# Variants of a minibinder against a succinyl-transferase hexapeptide repeat

The target is the hexapeptide repeat of succinyl-transferase from Mucilaginibacter.

Target sequence: MKQRFPAMLRHKLSNISLSLRKKYYRVLGMQINNGVVLGKIKCKWPGKISVGAESVIEDDVVFKTPQPFADTNFVNIGQRVFIGHGCDFNITLGLTIGNDCLIAANTTFVDAGREMHRSLPINQQPVIHKPIILKNDVWIGTHSVILQGVTIGEGSIIGAGSLVNKSIPDYQVWAGTPARFIKNR

Starting binder sequence: DEEEFLELAEEFEELVRGRLDKLPLEEARALVDAFREAIRESGGDPDRFDAQADRVVAAFEERARERERER

Backbone model:
Amino acid sequence: MKQRFPAMLRHKLSNISLSLRKKYYRVLGMQINNGVVLGKIKCKWPGKISVGAESVIEDDVVFKTPQPFADTNFVNIGQRVFIGHGCDFNITLGLTIGNDCLIAANTTFVDAGREMHRSLPINQQPVIHKPIILKNDVWIGTHSVILQGVTIGEGSIIGAGSLVNKSIPDYQVWAGTPARFIKNR
Amino acid sequence: DEEEFLELAEEFEELVRGRLDKLPLEEARALVDAFREAIRESGGDPDRFDAQADRVVAAFEERARERERER
């Protein structure tokens, strides 16, 4: 990600307001551990978000947790995770991201889907929720989409522009729409 | 910076007022007080948050009176 390093450097150089931004989200219930660099995000329900130490969340990341009072509606981000610009977290049940992950810009997580019976309009179909899990050391390329119920194994890599609709074993490279196995890491 | 302070203060007002039917008045006051303290700890002037804080508290006070009348 050629642009990742300059964005991180610019955030560090413009840090005067970072202390207030982190305190603000902590007041509203976000768990923000030591050394987190938090960009200008959109987050209506900060109490559902936890960010591990030394992680970086760039500008324009959006956290959508539409069931804010449910015990399960959470986004838990591990230590030393990088979340690139414009990532979208549409999470109704739960997302766990392990340590040392790299989530490149404009990646979308959606842990809900709908039934598709032709006897009902789509907006009347039952919603199905299945959590998403990224284990440690996962790299997701830019503009990818991760769908409900997916577990991405430790050390695995998702190529840019991929649609991930199946769980991925440890230490594999997958890519495409839909993503399929390319090679072992 | 002045622009980000204003953005956060306005966002605070929007988010807390969005919880008008979910939070009791005393919890809304506690959030206002906590954010004033956060501003102070960050080197800012918490008095510059007063307009937003007053509007939040007033909205929750009116909602509390409405609930009292509905009993």

Every structure and binding outcome described here is computed rather than measured.

## 1. K22->V

Binder K22 lies in a loop and rests against target F69. Replacing it with valine is predicted to stabilize the complex, and this design becomes the incumbent. V22 keeps the same contact, so a compact nonpolar side chain may suit the aromatic ring better than a flexible, charged one.

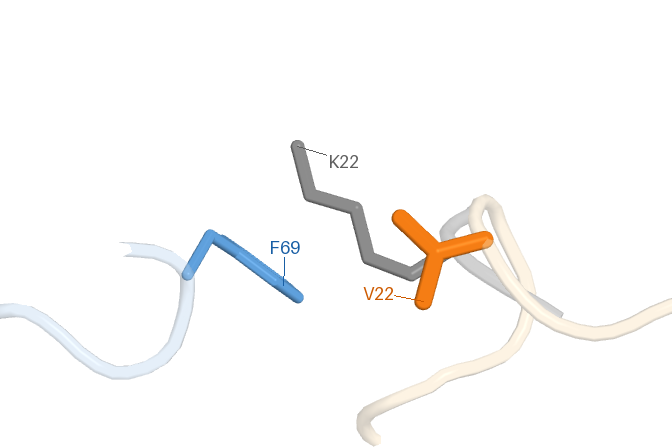
K22->V beside target F69, with the old side chain in gray, the new one in orange and target residues in blue. In every panel, a dashed line is a polar contact in that particular model; the discussion ignores those that don't recur across predictions.

## 2. E4->R

In helix 1, binder E4 forms a hydrogen bond to target S17 and a salt bridge with R21, and also contacts target K40. Arginine here is predicted to be strongly deleterious. No reliable binding pose emerges, plausibly because a positive charge now faces two basic target residues.

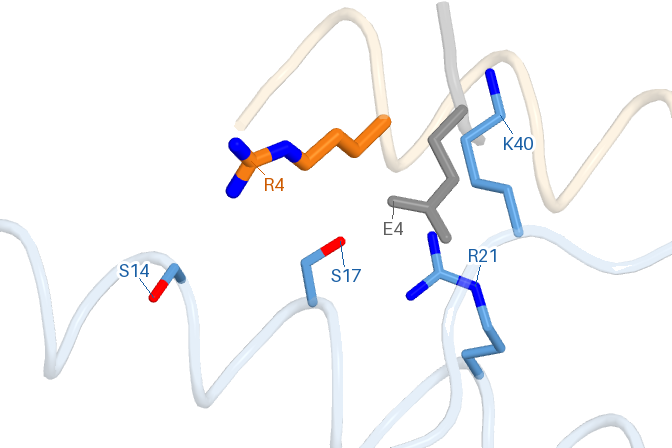
E4->R with target S14, S17, R21 and K40.

## 3. L15->E and E41->R

Binder L15, in helix 1, lies against target K44, while binder E41, in helix 2, forms a salt bridge with target K23. Predicted binding is greatly reduced, and the binder cannot be placed with confidence. Lost nonpolar contact at position 15 and repulsion at position 41 could each contribute.

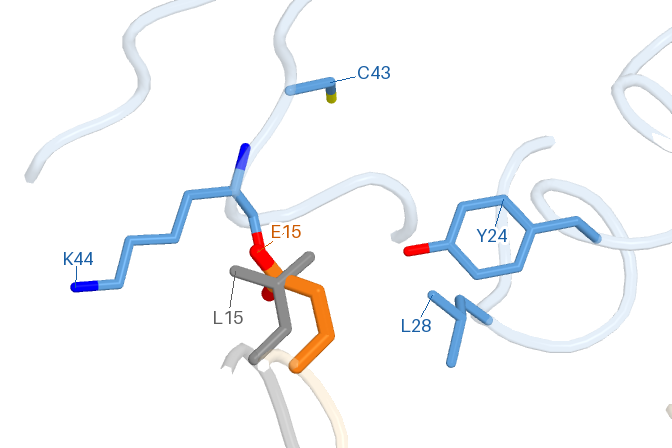
L15->E with target Y24, L28, C43 and K44.

## 4. L15->R and R19->Y

Binder L15 contacts target K44. One turn along helix 1, binder R19 hydrogen-bonds to that lysine's backbone and leans on target W45. The double mutant is predicted to bind far worse than the incumbent.

R15 reaches target L28, K44 and P46 and hydrogen-bonds to target Y24 and the backbone of C43 and K44, while Y19 retains only the contact with target W45. Binder E11 and F12 both lose their hydrogen bonds to target Y24, suggesting that the new interactions displace more valuable ones.

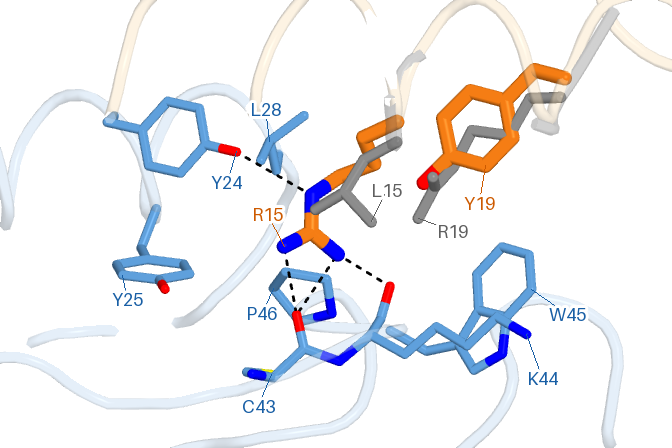
L15->R and R19->Y with target residues including Y24, C43, K44 and W45.

## 5. F12->M

Binder F12, in helix 1, sits against target Y24 and L28, and its backbone hydrogen-bonds to that tyrosine. Methionine is predicted to destabilize the complex severely, leaving no dependable pose. Although hydrophobic, it probably cannot reproduce the fit of a flat, rigid ring.

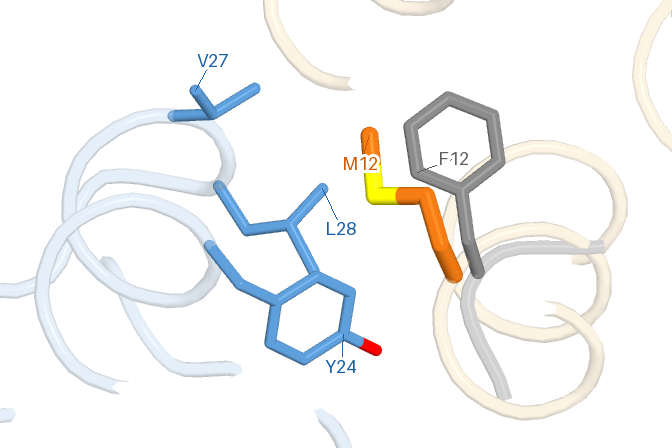
F12->M, superimposed on the incumbent's pose, with target Y24, V27 and L28.

## 6. E41->H

This mutation replaces the helix 2 glutamate that pairs with target K23. The design is predicted to bind much worse, and its position on the target is uncertain. Histidine is mostly uncharged at neutral pH, so loss of the salt bridge is the likely cause.

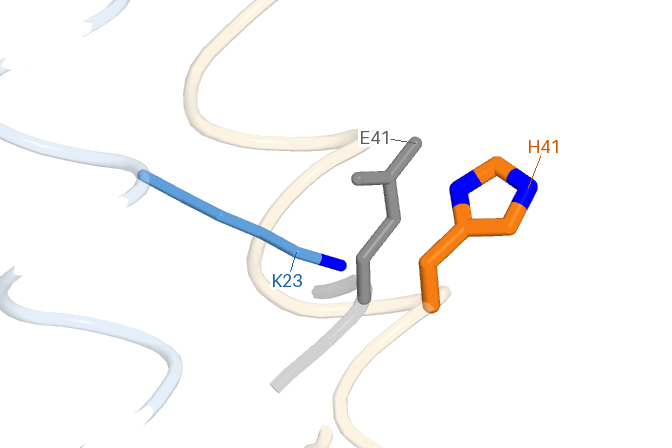
E41->H with target K23.

## 7. E11->L and F35->A

Binder E11, in helix 1, hydrogen-bonds to target Y24, and binder F35, in helix 2, contacts target L20 and Y24. Together the mutations are predicted to be highly deleterious. No convincing complex is modelled. Removing both a polar partner and an aromatic neighbour of target Y24 may be responsible, though the two effects cannot be separated.

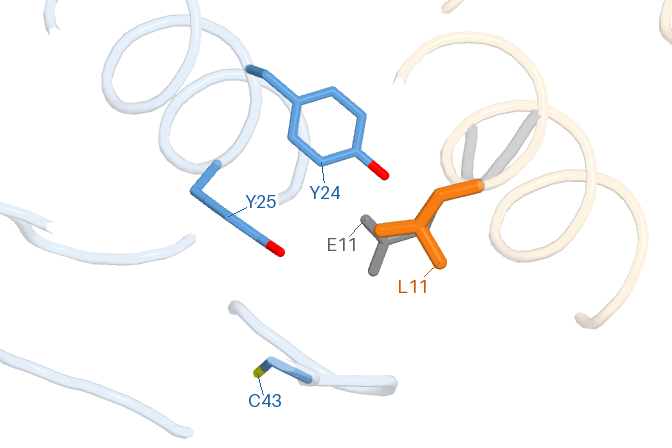
E11->L, superimposed on the incumbent's pose, with target Y24, Y25 and C43.

## 8. E4->D and F35->V

Binder E4 engages target S17, R21 and K40, while binder F35 lies against target L20 and Y24. With both side chains shortened, predicted binding is reduced.

D4 forms a salt bridge with target K40 but gives up the other two partners. V35 only grazes target Y24 and V27, and binder E11 loses its hydrogen bond to Y24. Preserving charge and hydrophobic character appears insufficient when reach is lost at one or both sites.

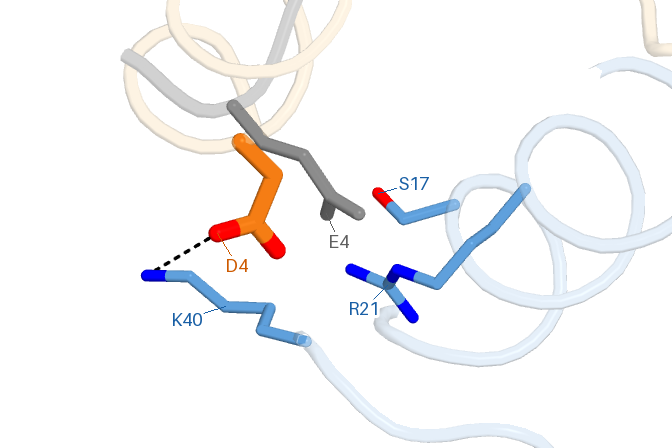
E4->D with target S17, R21 and K40.

## 9. L15->Q

Binder L15, which contacts target K44, is now mutated alone. Glutamine is predicted to destabilize the complex markedly. It touches target L28 and K44 and hydrogen-bonds to the target backbone at C43 and K44, but the bond between the binder's F12 backbone and target Y24 disappears. The added bonds may not repay the cost of burying a polar group and disturbing its neighbours.

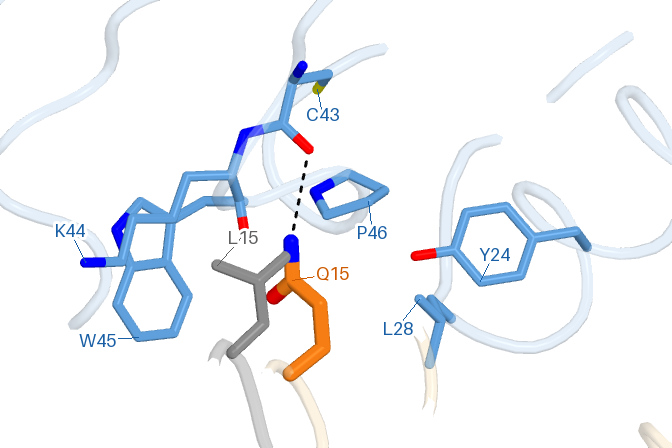
L15->Q with target residues including Y24, L28, C43 and K44.

## 10. E4->L and L15->Q

In the incumbent, binder E4 interacts with target S17, R21 and K40, and binder L15 with target K44. This combination is predicted to bind far worse.

L4 lies against target S17 and R21 without polar bonds, and Q15 repeats its contacts from design 9. Hydrogen bonds from binder E11 to target Y24 and from binder R19 to the target K44 backbone are lost. Because L15->Q alone carries a large predicted penalty, the share due to E4->L is unclear.

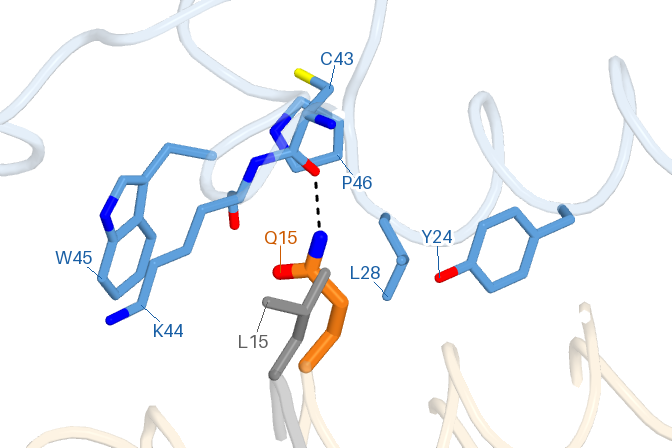
L15->Q with target Y24, L28, C43, K44, W45 and P46.

## 11. L31->K

Binder L31, in helix 2, makes a nonpolar contact with target V27. Lysine is predicted to be beneficial and joins V22 in the new incumbent. K31 hydrogen-bonds to the backbone of target V27. That residue lies near the end of a helix, where an exposed carbonyl could readily accept a bond from the lysine's amino group.

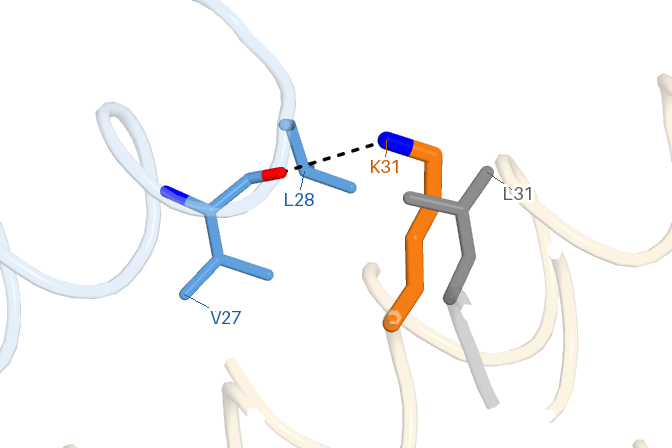
L31->K with target V27 and L28.

## 12. D1->N

Binder D1, at the N-terminus, has no persistent contact with the target. With asparagine, predicted binding is essentially unchanged, and the incumbent is retained. N1 only brushes target S17, probably too lightly to matter.

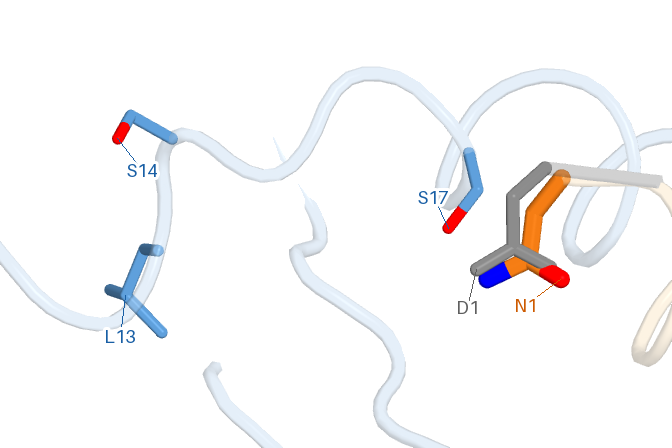
D1->N with target L13, S14 and S17.

## 13. D1->N and E7->A

Binder D1 lacks a steady partner, and binder E7, in helix 1, has only marginal contact with target K40 in the incumbent. The pair is predicted to be neutral and is not carried forward. N1 again skims target S17, while A7 makes no lasting contact, suggesting that the acid at position 7 contributes little.

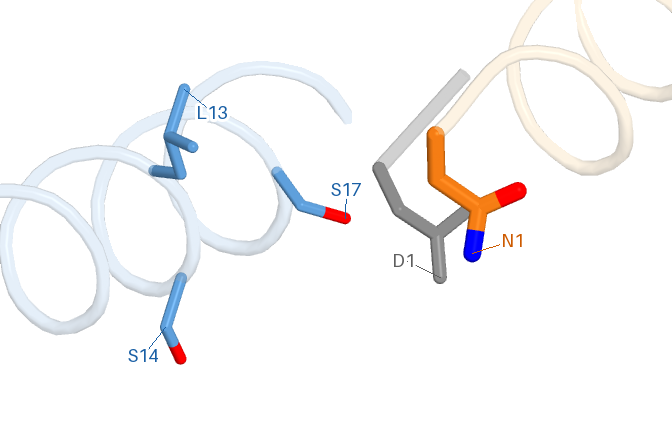
D1->N near target L13, S14 and S17.

## 14. K31->R

Binder K31 donates a hydrogen bond to the backbone of target V27. The arginine design is predicted to bind worse, so lysine stays. R31 makes the same bond, and the contacts do not explain the difference.

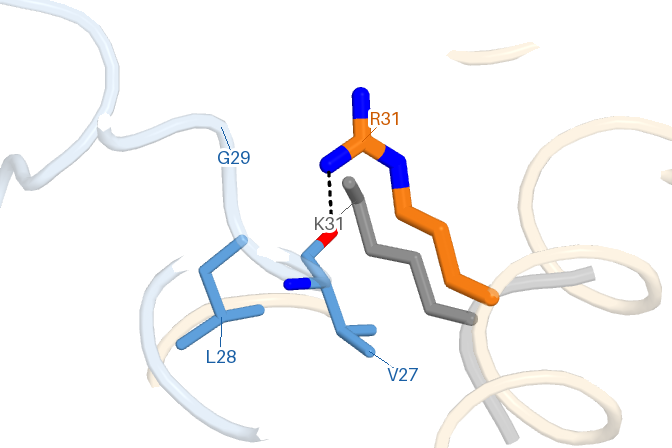
K31->R with target V27, L28 and G29.

## 15. F5->V and F12->L

In helix 1, binder F5 lightly touches target L20, whereas binder F12 engages target Y24 and L28. Predicted binding is sharply reduced, with no well-defined pose. Loss of the ring at position 12 is a plausible cause given design 5, although this pair does not isolate it.

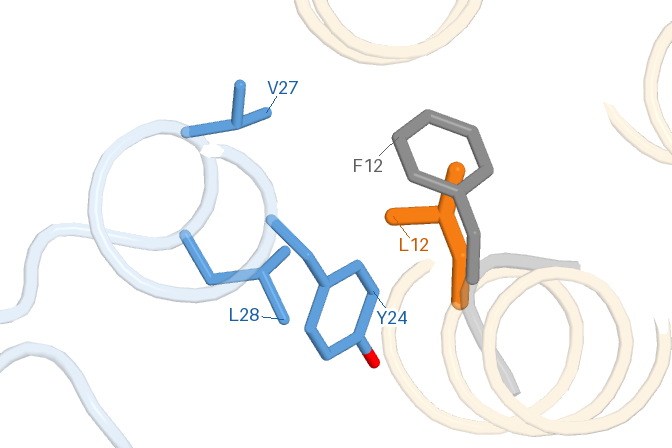
F12->L with target Y24, V27 and L28.

## 16. F12->Y

This mutation adds a hydroxyl to the binder ring that contacts target Y24 and L28. It is predicted to be strongly deleterious, and no trustworthy pose results. Aromaticity alone seems insufficient: the site may lack room or a polar partner for the hydroxyl.

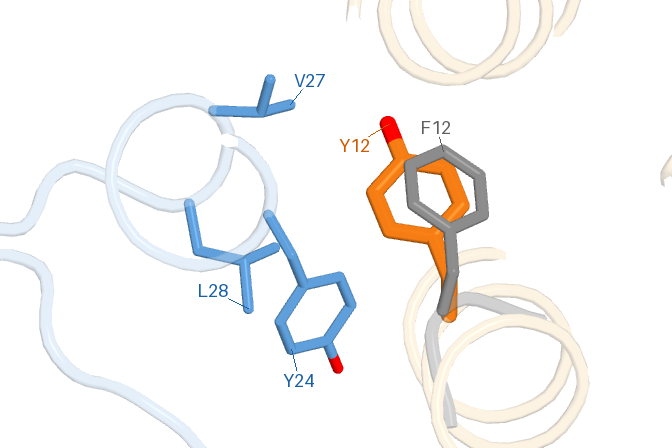
F12->Y with target Y24, V27 and L28.

## 17. F5->V and V16->M

Binder F5 and V16, both in helix 1, make glancing contacts with target L20 and L28, respectively. Predicted binding is improved, and both mutations enter the incumbent. V5 and M16 touch the same partners just as lightly, while binder F35 loses its contact with target L20. These contacts leave the gain unexplained, and neither mutation can be credited alone.

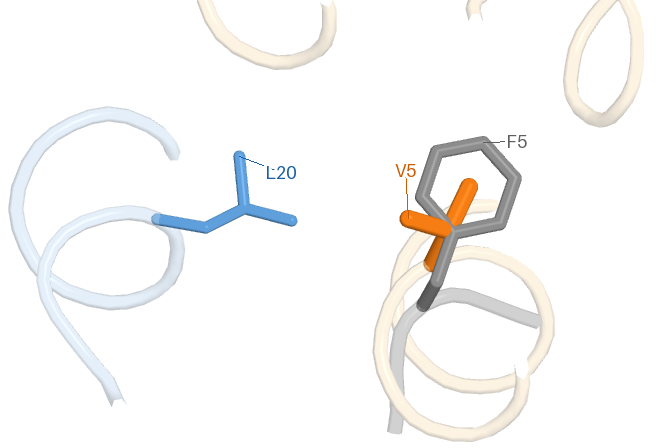
F5->V with target L20.

## Final design and target preferences

Design 17 is the best overall. It carries F5->V, V16->M, K22->V and L31->K, and is predicted to bind far better than the starting design, with a confidently modelled interface.

Final binder sequence: DEEEVLELAEEFEELMRGRLDVLPLEEARAKVDAFREAIRESGGDPDRFDAQADRVVAAFEERARERERER

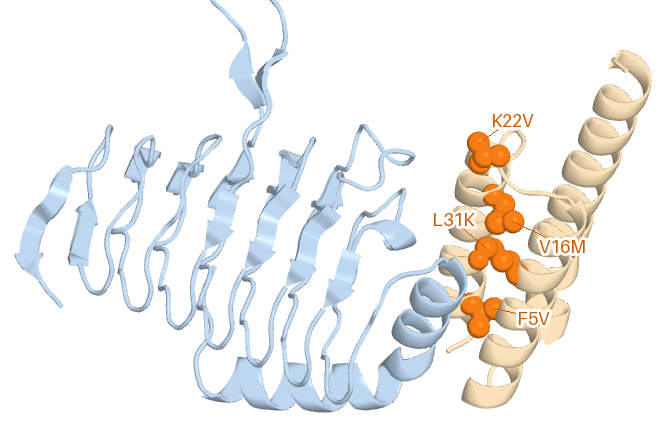
The final complex, with the target in pale blue, the binder in pale orange and side chains that differ from the start as orange spheres.

The predictions favor a nonpolar surface around target Y24 and its helical neighbours L20, V27 and L28. Binder L8, F12, A34 and F35 supply this surface, while binder E11 hydrogen-bonds to target Y24 and Y25. Phenylalanine is preferred at position 12, where even methionine and tyrosine fare poorly. Support for keeping E11 and F35 comes from paired mutations, and L8 and A34 are untested.

Around this core, the predictions favor glutamates at binder positions 4 and 41, opposite target R21 and K23. Along the target loop containing K44 and W45, they favor leucine at binder position 15, with binder R19 providing a bond to the target backbone. Valine is preferred over lysine at position 22, beside target F69, and lysine over leucine or arginine at position 31, beside target V27. Binder positions 1 and 7 appear tolerant, and V5 and M16 are favored as a pair.

The changes to avoid, on these predictions, are removing or reversing the charges at positions 4 and 41, altering the ring at position 12, and making position 15 polar. Designs that gain hydrogen bonds elsewhere while losing existing ones to target Y24 are consistently predicted to bind worse.